Client: The target is a DUF3846 domain-containing protein from the Bacillus cereus group.

Target sequence: MNLQGVMTMSNQIQVITVATGEMPVLRPNWEYSHENMNKAVGGWLEAVRVSETVVLWINEEGQINDLPVNFFLLDSSENPINRIHGNVIFTGLDEAGSTVGLKPEDIELIERRFVNRAGFVHYK

Starting minibinder: MRVRVERDGNIITLEIFLPGGSIRFLVDEDRGEPIEVIRARSPEDAEAYFRFVEEHPELFAPFEGATAEEAERLLRENAERIVEEYRRFLAR

Structure prediction before any mutation:
Amino acid sequence: MNLQGVMTMSNQIQVITVATGEMPVLRPNWEYSHENMNKAVGGWLEAVRVSETVVLWINEEGQINDLPVNFFLLDSSENPINRIHGNVIFTGLDEAGSTVGLKPEDIELIERRFVNRAGFVHYK
Amino acid sequence: MRVRVERDGNIITLEIFLPGGSIRFLVDEDRGEPIEVIRARSPEDAEAYFRFVEEHPELFAPFEGATAEEAERLLRENAERIVEEYRRFLAR
Repeated sequence: MNLQGVMTMSNQIQVITVATGEMPVLRPNWEYSHENMNKAVGGWLEAVRVSETVVLWINEEGQINDLPVNFFLLDSSENPINRIHGNVIFTGLDEAGSTVGLKPEDIELIERRFVNRAGFVHYK
Repeated sequence: MRVRVERDGNIITLEIFLPGGSIRFLVDEDRGEPIEVIRARSPEDAEAYFRFVEEHPELFAPFEGATAEEAERLLRENAERIVEEYRRFLAR
């Protein structure tokens, strides 16, 4: 990355990306920008609030395109409440509603909530 | 219409359309704890929705603990106010 590239980057944050059928990948210095989010998940976004501090970003059109389920969101009673299709990215959320990097406790929560590439993510 | 309601088994999706996308609440009919889902064209629009919801508990807290039927009624009755408050929020 040259000096100009550093000057043009707006915000590097810690995230987790999950490609369908793959293990989660921790990315400590992911560039949070409109362009990079669109590349990762698509033009129309769905942002699912997984906890008070964690947001899951998905491609809104993944359901329409009949893509394989990556995982299910479950409520506290283990009932499916949402199906997650396609590649996804987890980010943090601060008290003002802004996107921030994942903290260690957020990463631990995400790791506990994944079973495998066909697994379930517990909501709360 | 500013509001959409969809039912699929026990899950009720309550959706209010705002400039730039929508806010959805996925409600299990028997449990009443909604999942908040933001639909937006950009991450910036989604962040605006998150900030709006956080700054306006008077508009959104009543859905916590409401039955799906009550939440639907509340949403339909307050949709215009929510849209007006969001437009005001964006103008700040």

Consultant: All structures and binding changes here are computed predictions, not measurements.

Client: What does Glu33→Gln do to the binder?

Consultant: It ranks lower than the starting design, our reference. Glu33 sits in a loop with no steady target contact, and Gln only grazes the target's Ser76. These contacts don't explain the drop.

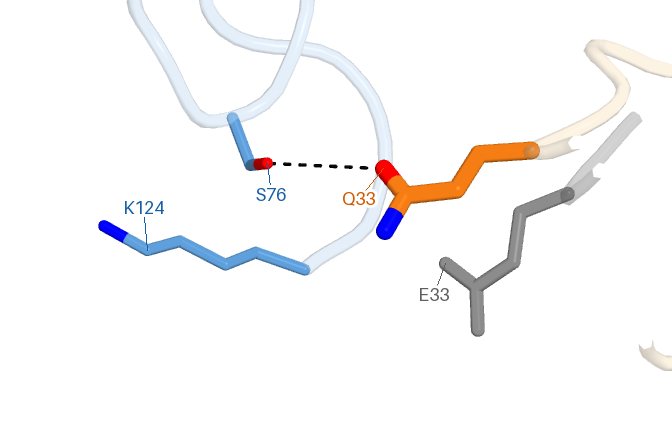
Glu33→Gln beside target Ser76 and Lys124, with the old side chain gray, the new one orange and target residues blue. The close-ups each come from a single predicted structure, whose polar contacts are dashed; some don't hold up in repeat predictions, and the text doesn't count them.

Client: And Ile11→Trp, in the binder's second strand?

Consultant: That variant comes out behind in the prediction. Both side chains rest against the target's Ile81, so the larger ring finds no new partner and may simply fit less well.

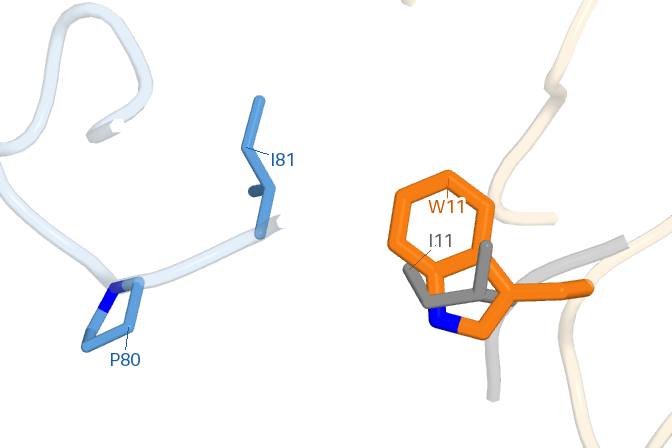
Ile11→Trp with target Pro80 and Ile81.

Client: What about Ile38→Tyr, in the fourth strand?

Consultant: It is predicted to bind far more weakly. Ile38 pairs its backbone with that of the target's Ala47, while the Tyr variant has no reliable bound arrangement. A bulky ring may keep the strands from meeting.

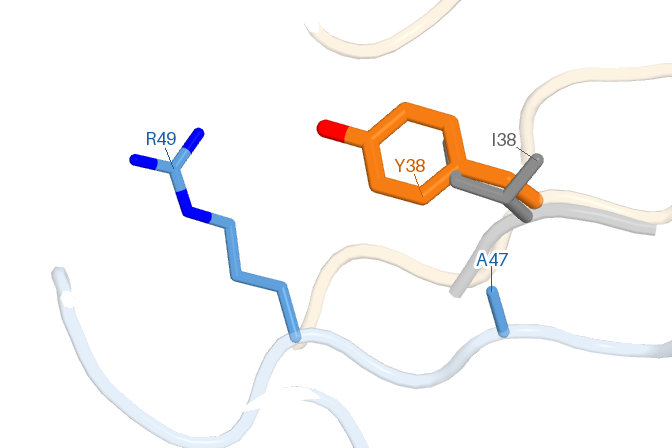
Ile38→Tyr with target Ala47 and Arg49.

Client: How does Ala40→Asp fare, along the same strand?

Consultant: It ranks far lower. Ala40 hydrogen-bonds to the target's Leu45, backbone to backbone, and with Asp the complex cannot be modelled confidently. A larger, charged group probably suits this spot poorly.

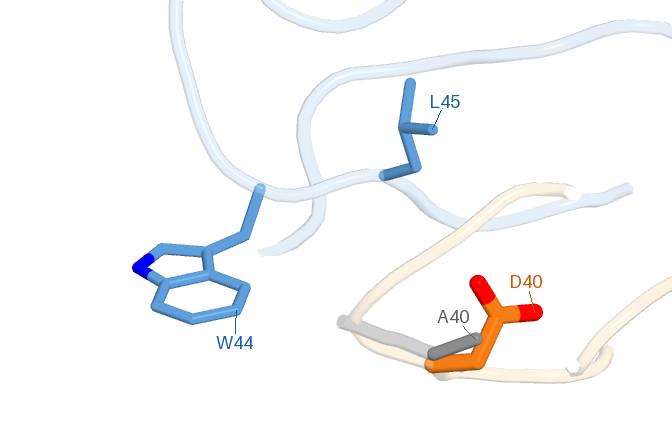
Ala40→Asp with target Trp44 and Leu45.

Client: And Gly20→Phe, in a loop?

Consultant: The prediction puts it far behind. Gly20 only brushes the target's Trp44, yet Phe leaves the binder's placement uncertain. The contacts say little, but the loop may need a backbone shape that glycine adopts easily.

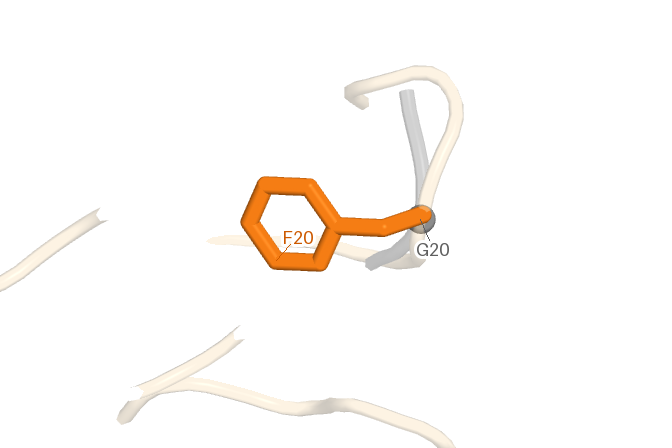
Gly20→Phe, with no target residue near enough to draw.

Client: What happens with Ala46→Val, in the first helix?

Consultant: It is predicted to bind more tightly and becomes the reference. Ala46 lies against the target's Trp57, and Val keeps that contact while also reaching Ala47. The extra nonpolar bulk seems to fill spare room, outweighing a lost salt bridge between binder Arg31 and target Asp75.

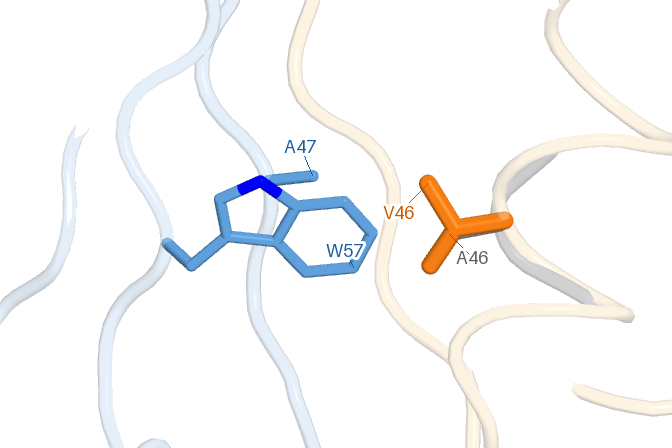
Ala46→Val with target Ala47 and Trp57.

Client: Ile35→Glu, in the fourth strand?

Consultant: This one ranks far below the reference. Ile35 nestles against the target's Ile81, whereas Glu just skims Val48, Arg49 and Ile81. Binder Asp28 no longer sits near the like-charged target Asp75, but that relief apparently cannot offset the lost hydrophobic packing.

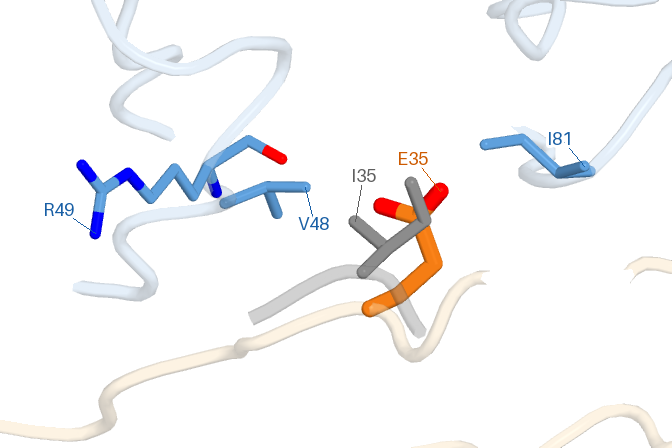
Ile35→Glu with target Val48, Arg49 and Ile81.

Client: How about Glu47→Met, in the first helix?

Consultant: Predicted binding is much weaker. Glu47 hydrogen-bonds to the target's Tyr32 and Thr99 and leans on Tyr32 and Ser98. Met yields no trustworthy docked structure, plausibly because it cannot replace those bonds.

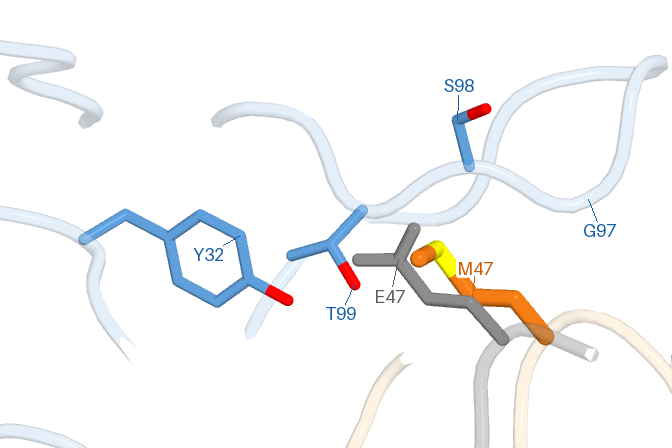
Glu47→Met with target Tyr32, Gly97, Ser98 and Thr99.

Client: And Glu44→Thr, in that same helix?

Consultant: It ranks about level, so the reference stays. Glu44 hardly reaches the target's His34, and Thr has no lasting contact, so there seems little to lose.

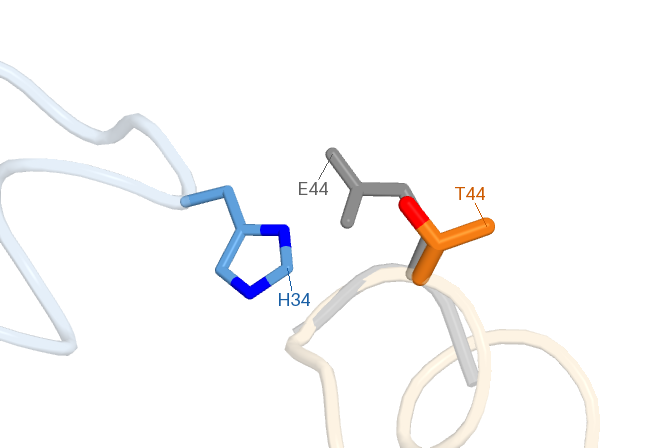
Glu44→Thr with target His34.

Client: What does Ala40→Leu do?

Consultant: It comes out far behind in the prediction. Leu loses the backbone bond to the target's Leu45 and only grazes that residue. The binder gains packing on target Leu73 and Ala47, but its Glu36 loses a salt bridge to Arg49 and its Glu47 stops leaning on Tyr32. The bulk appears to shift the whole strand.

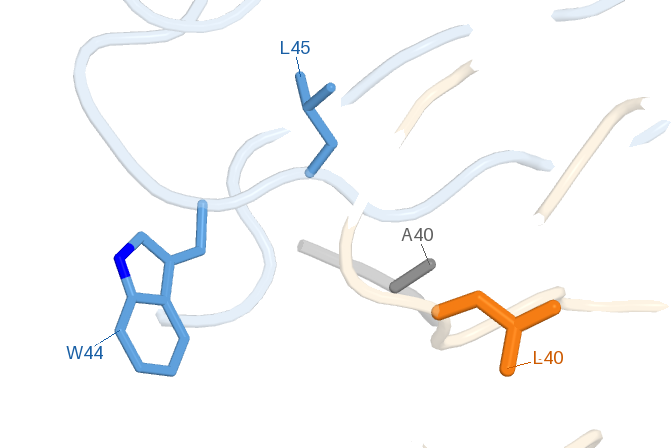
Ala40→Leu with target Trp44 and Leu45.

Client: And Ala40→Met?

Consultant: It also ranks far lower. The backbone bond to target Leu45 survives, but the same losses appear at binder Glu36 and Glu47. As with Leu, binder Arg39 replaces Arg24 as the salt-bridge partner of target Glu46. Even a flexible side chain seems too large here.

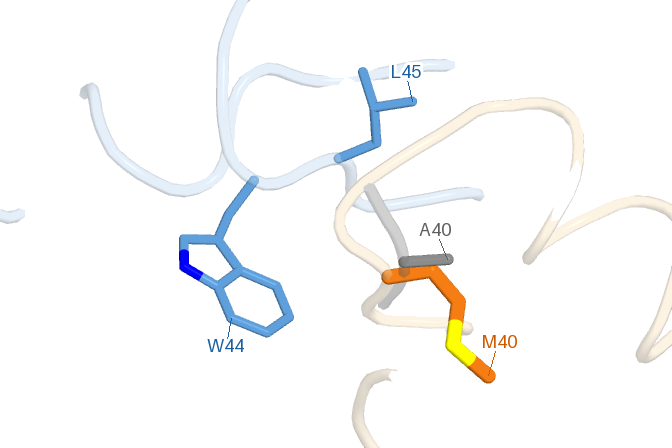
Ala40→Met with target Trp44 and Leu45.

Client: What about Glu36→Leu, in the same strand?

Consultant: That comes out ahead in the prediction and is the new reference. Leu gives up the salt bridge to the target's Arg49 but keeps the backbone bond to it. Meanwhile, binder Arg31 regains its bridge to target Asp75 and touches Asn79, and binder Glu33 hydrogen-bonds to Ser76. Better seating of that loop may account for the gain.

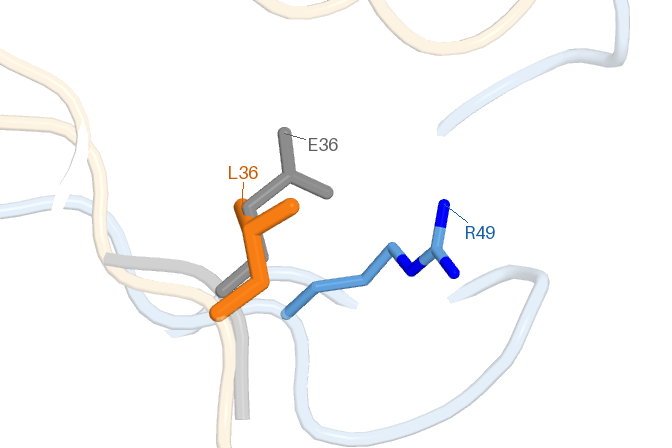
Glu36→Leu with target Arg49.

Client: Phe63→Tyr, in the second helix?

Consultant: Predicted binding is essentially unchanged, and Phe stays. Neither ring has a steady target contact, and added packing between binder Glu47 and target Ser98 makes no evident difference.

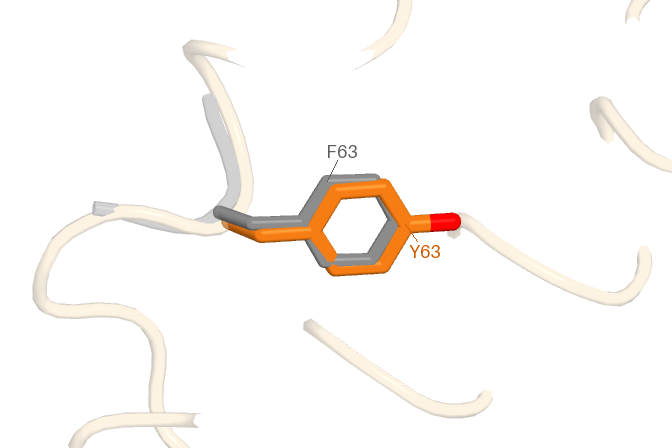
Phe63→Tyr, with no target residue close enough to show.

Client: How does Glu47→Ile do?

Consultant: It ranks far lower, without a dependable bound structure. Ile cannot make the hydrogen bonds that Glu forms with the target's Tyr32 and Thr99, which is the likely cause.

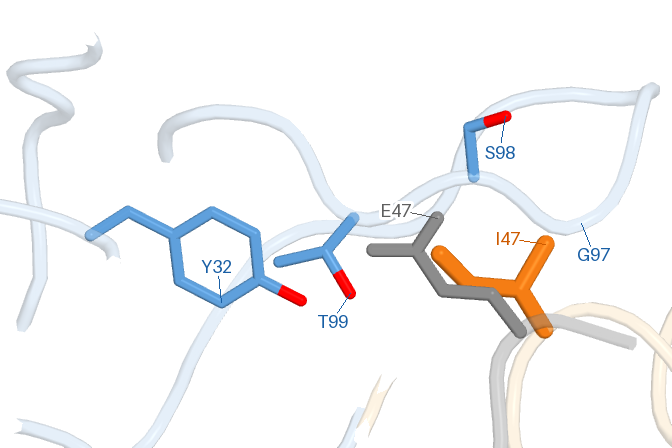
Glu47→Ile with target Tyr32, Gly97, Ser98 and Thr99.

Client: And Glu47→Leu?

Consultant: It is predicted to bind much more weakly. Leu settles against the target's Trp57 and Ser98, but the bonds to Tyr32 and Thr99 vanish. Binder Leu36 also loses its backbone bond to Arg49, and Phe50 its contact with Gly97. Together with Met and Ile, this suggests that nonpolar packing cannot replace Glu's polar anchoring.

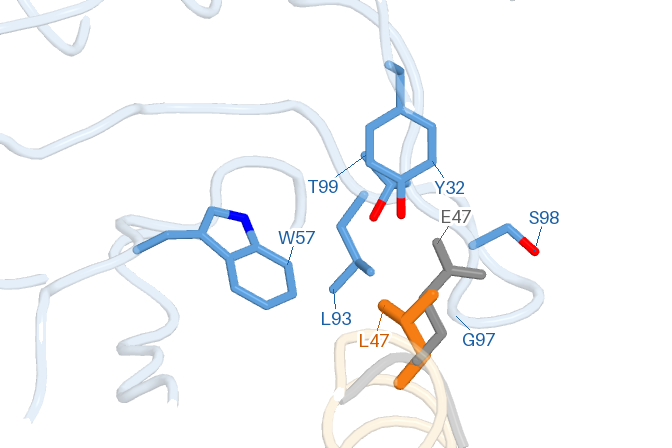
Glu47→Leu with target Tyr32, Trp57, Leu93, Gly97, Ser98 and Thr99.

Client: What about Pro43→Ala, at the start of the first helix?

Consultant: It ranks higher and takes over as the reference. Ala keeps Pro's contacts with the target's His34, Met37 and Trp57, while dropping Tyr32 and Leu45. Binder Val46 moves from target Ala47 to Leu45, Glu44 replaces Ser42 against His34, and Arg41 switches its backbone hydrogen bond from His34 to Asn38. Removing the rigid ring may let the helix settle more comfortably.

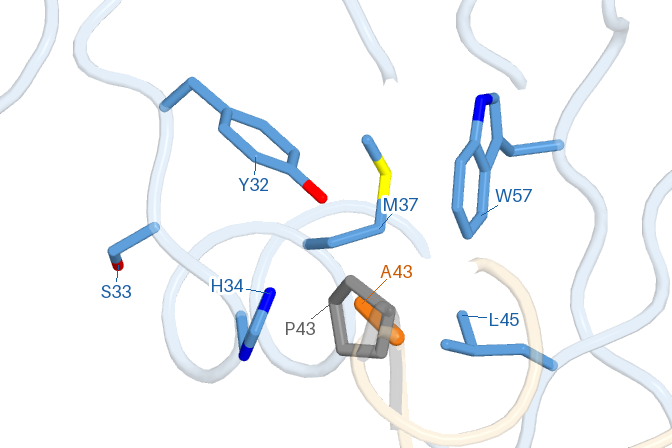
Pro43→Ala with target Tyr32, Ser33, His34, Met37, Leu45 and Trp57.

Client: And Ala40→Gly?

Consultant: That falls behind in the prediction, though less than the larger replacements did. The backbone bond to target Leu45 holds, but binder Leu26 loses contact with Ile81, and Phe50 with Arg49. Gly may loosen the strand, leaving Ala the best fit among the residues tried.

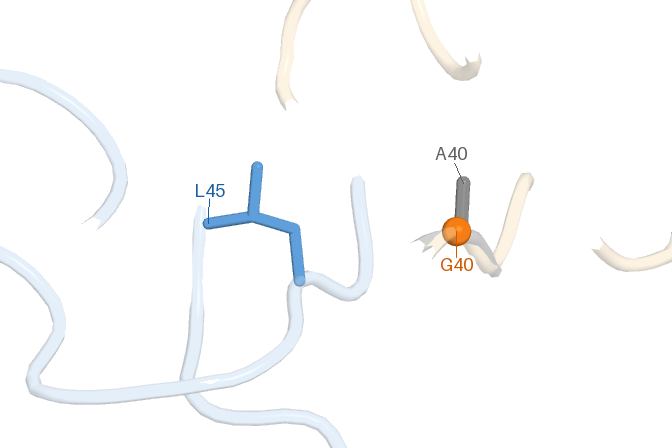
Ala40→Gly with target Leu45.

Client: How does Leu36→Tyr compare?

Consultant: It ranks far below the reference. The backbone bond to the target's Arg49 remains, while a backbone bond to target Asn38 passes from binder Arg41 to Ala43. Those contacts hardly explain so large a drop, though the ring may be too bulky where Leu fits.

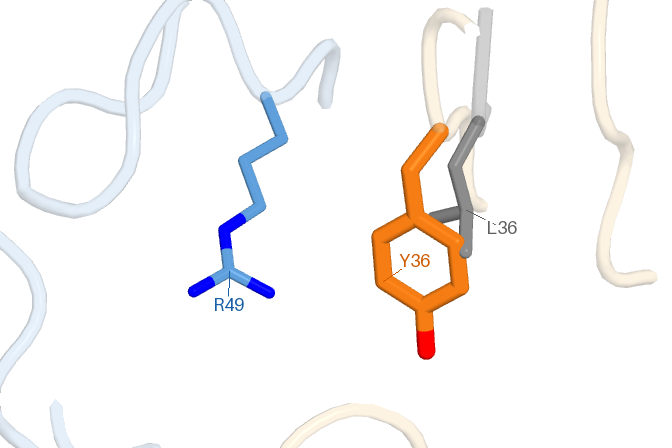
Leu36→Tyr with target Arg49.

Client: And Leu26→Phe, in the third strand?

Consultant: It is predicted to bind more weakly. Leu26 touches the target's Ile81 and Asn82, but Phe keeps only Asn82. A new hydrogen bond from binder Arg31 to target Ser76 apparently doesn't make up for that.

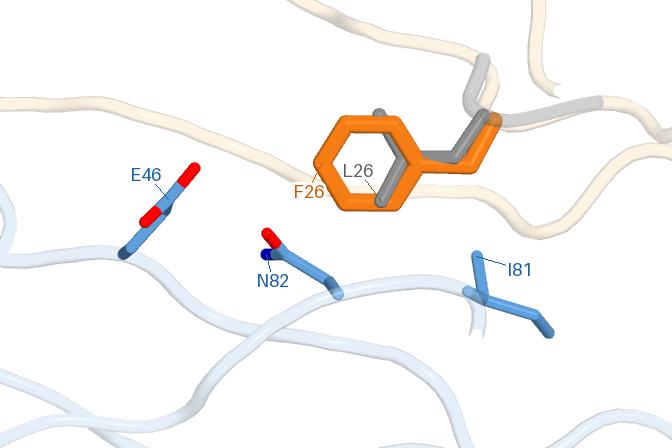
Leu26→Phe with target Glu46, Ile81 and Asn82.

Client: Which design is best overall?

Consultant: The one carrying Ala46→Val, Glu36→Leu and Pro43→Ala. It ranks far above the start, and its interface is modelled with confidence.

Final sequence: MRVRVERDGNIITLEIFLPGGSIRFLVDEDRGEPILVIRARSAEDVEAYFRFVEEHPELFAPFEGATAEEAERLLRENAERIVEEYRRFLAR

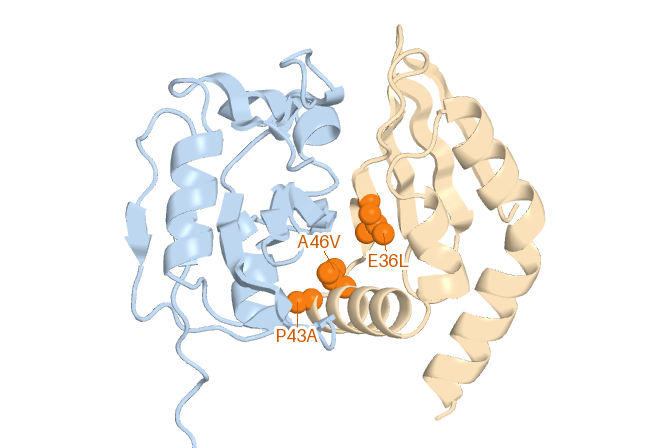
The whole final complex, with the target pale blue, the binder pale orange and side chains that differ from the start as orange spheres.

Client: So what does this target want from a binder?

Consultant: The predictions favor a strand whose backbone, at binder positions 36, 38 and 40, pairs with the target's Arg49, Ala47 and Leu45. They prefer Leu at 36, Ile at 38 and Ala at 40. Tyr at 36 or 38 fares badly, as do the larger residues tried at 40, and Gly there costs something too.

In the binder's first helix, they favor Ala43 and Val46 against the patch around target Trp57, with Glu47 hydrogen-bonding to Tyr32 and Thr99. Around target Ile81, they favor aliphatic side chains at binder positions 11, 26 and 35. Binder Phe50's packing and the salt bridges from Arg24, Arg39 and Glu54 to target Glu46, Glu60 and Arg49 also feature, but no variant tests them directly.

The changes to avoid, on these predictions, also include nonpolar residues at binder position 47, negative charge at 35, aromatic rings at 11, 20 or 26, and Gln at 33.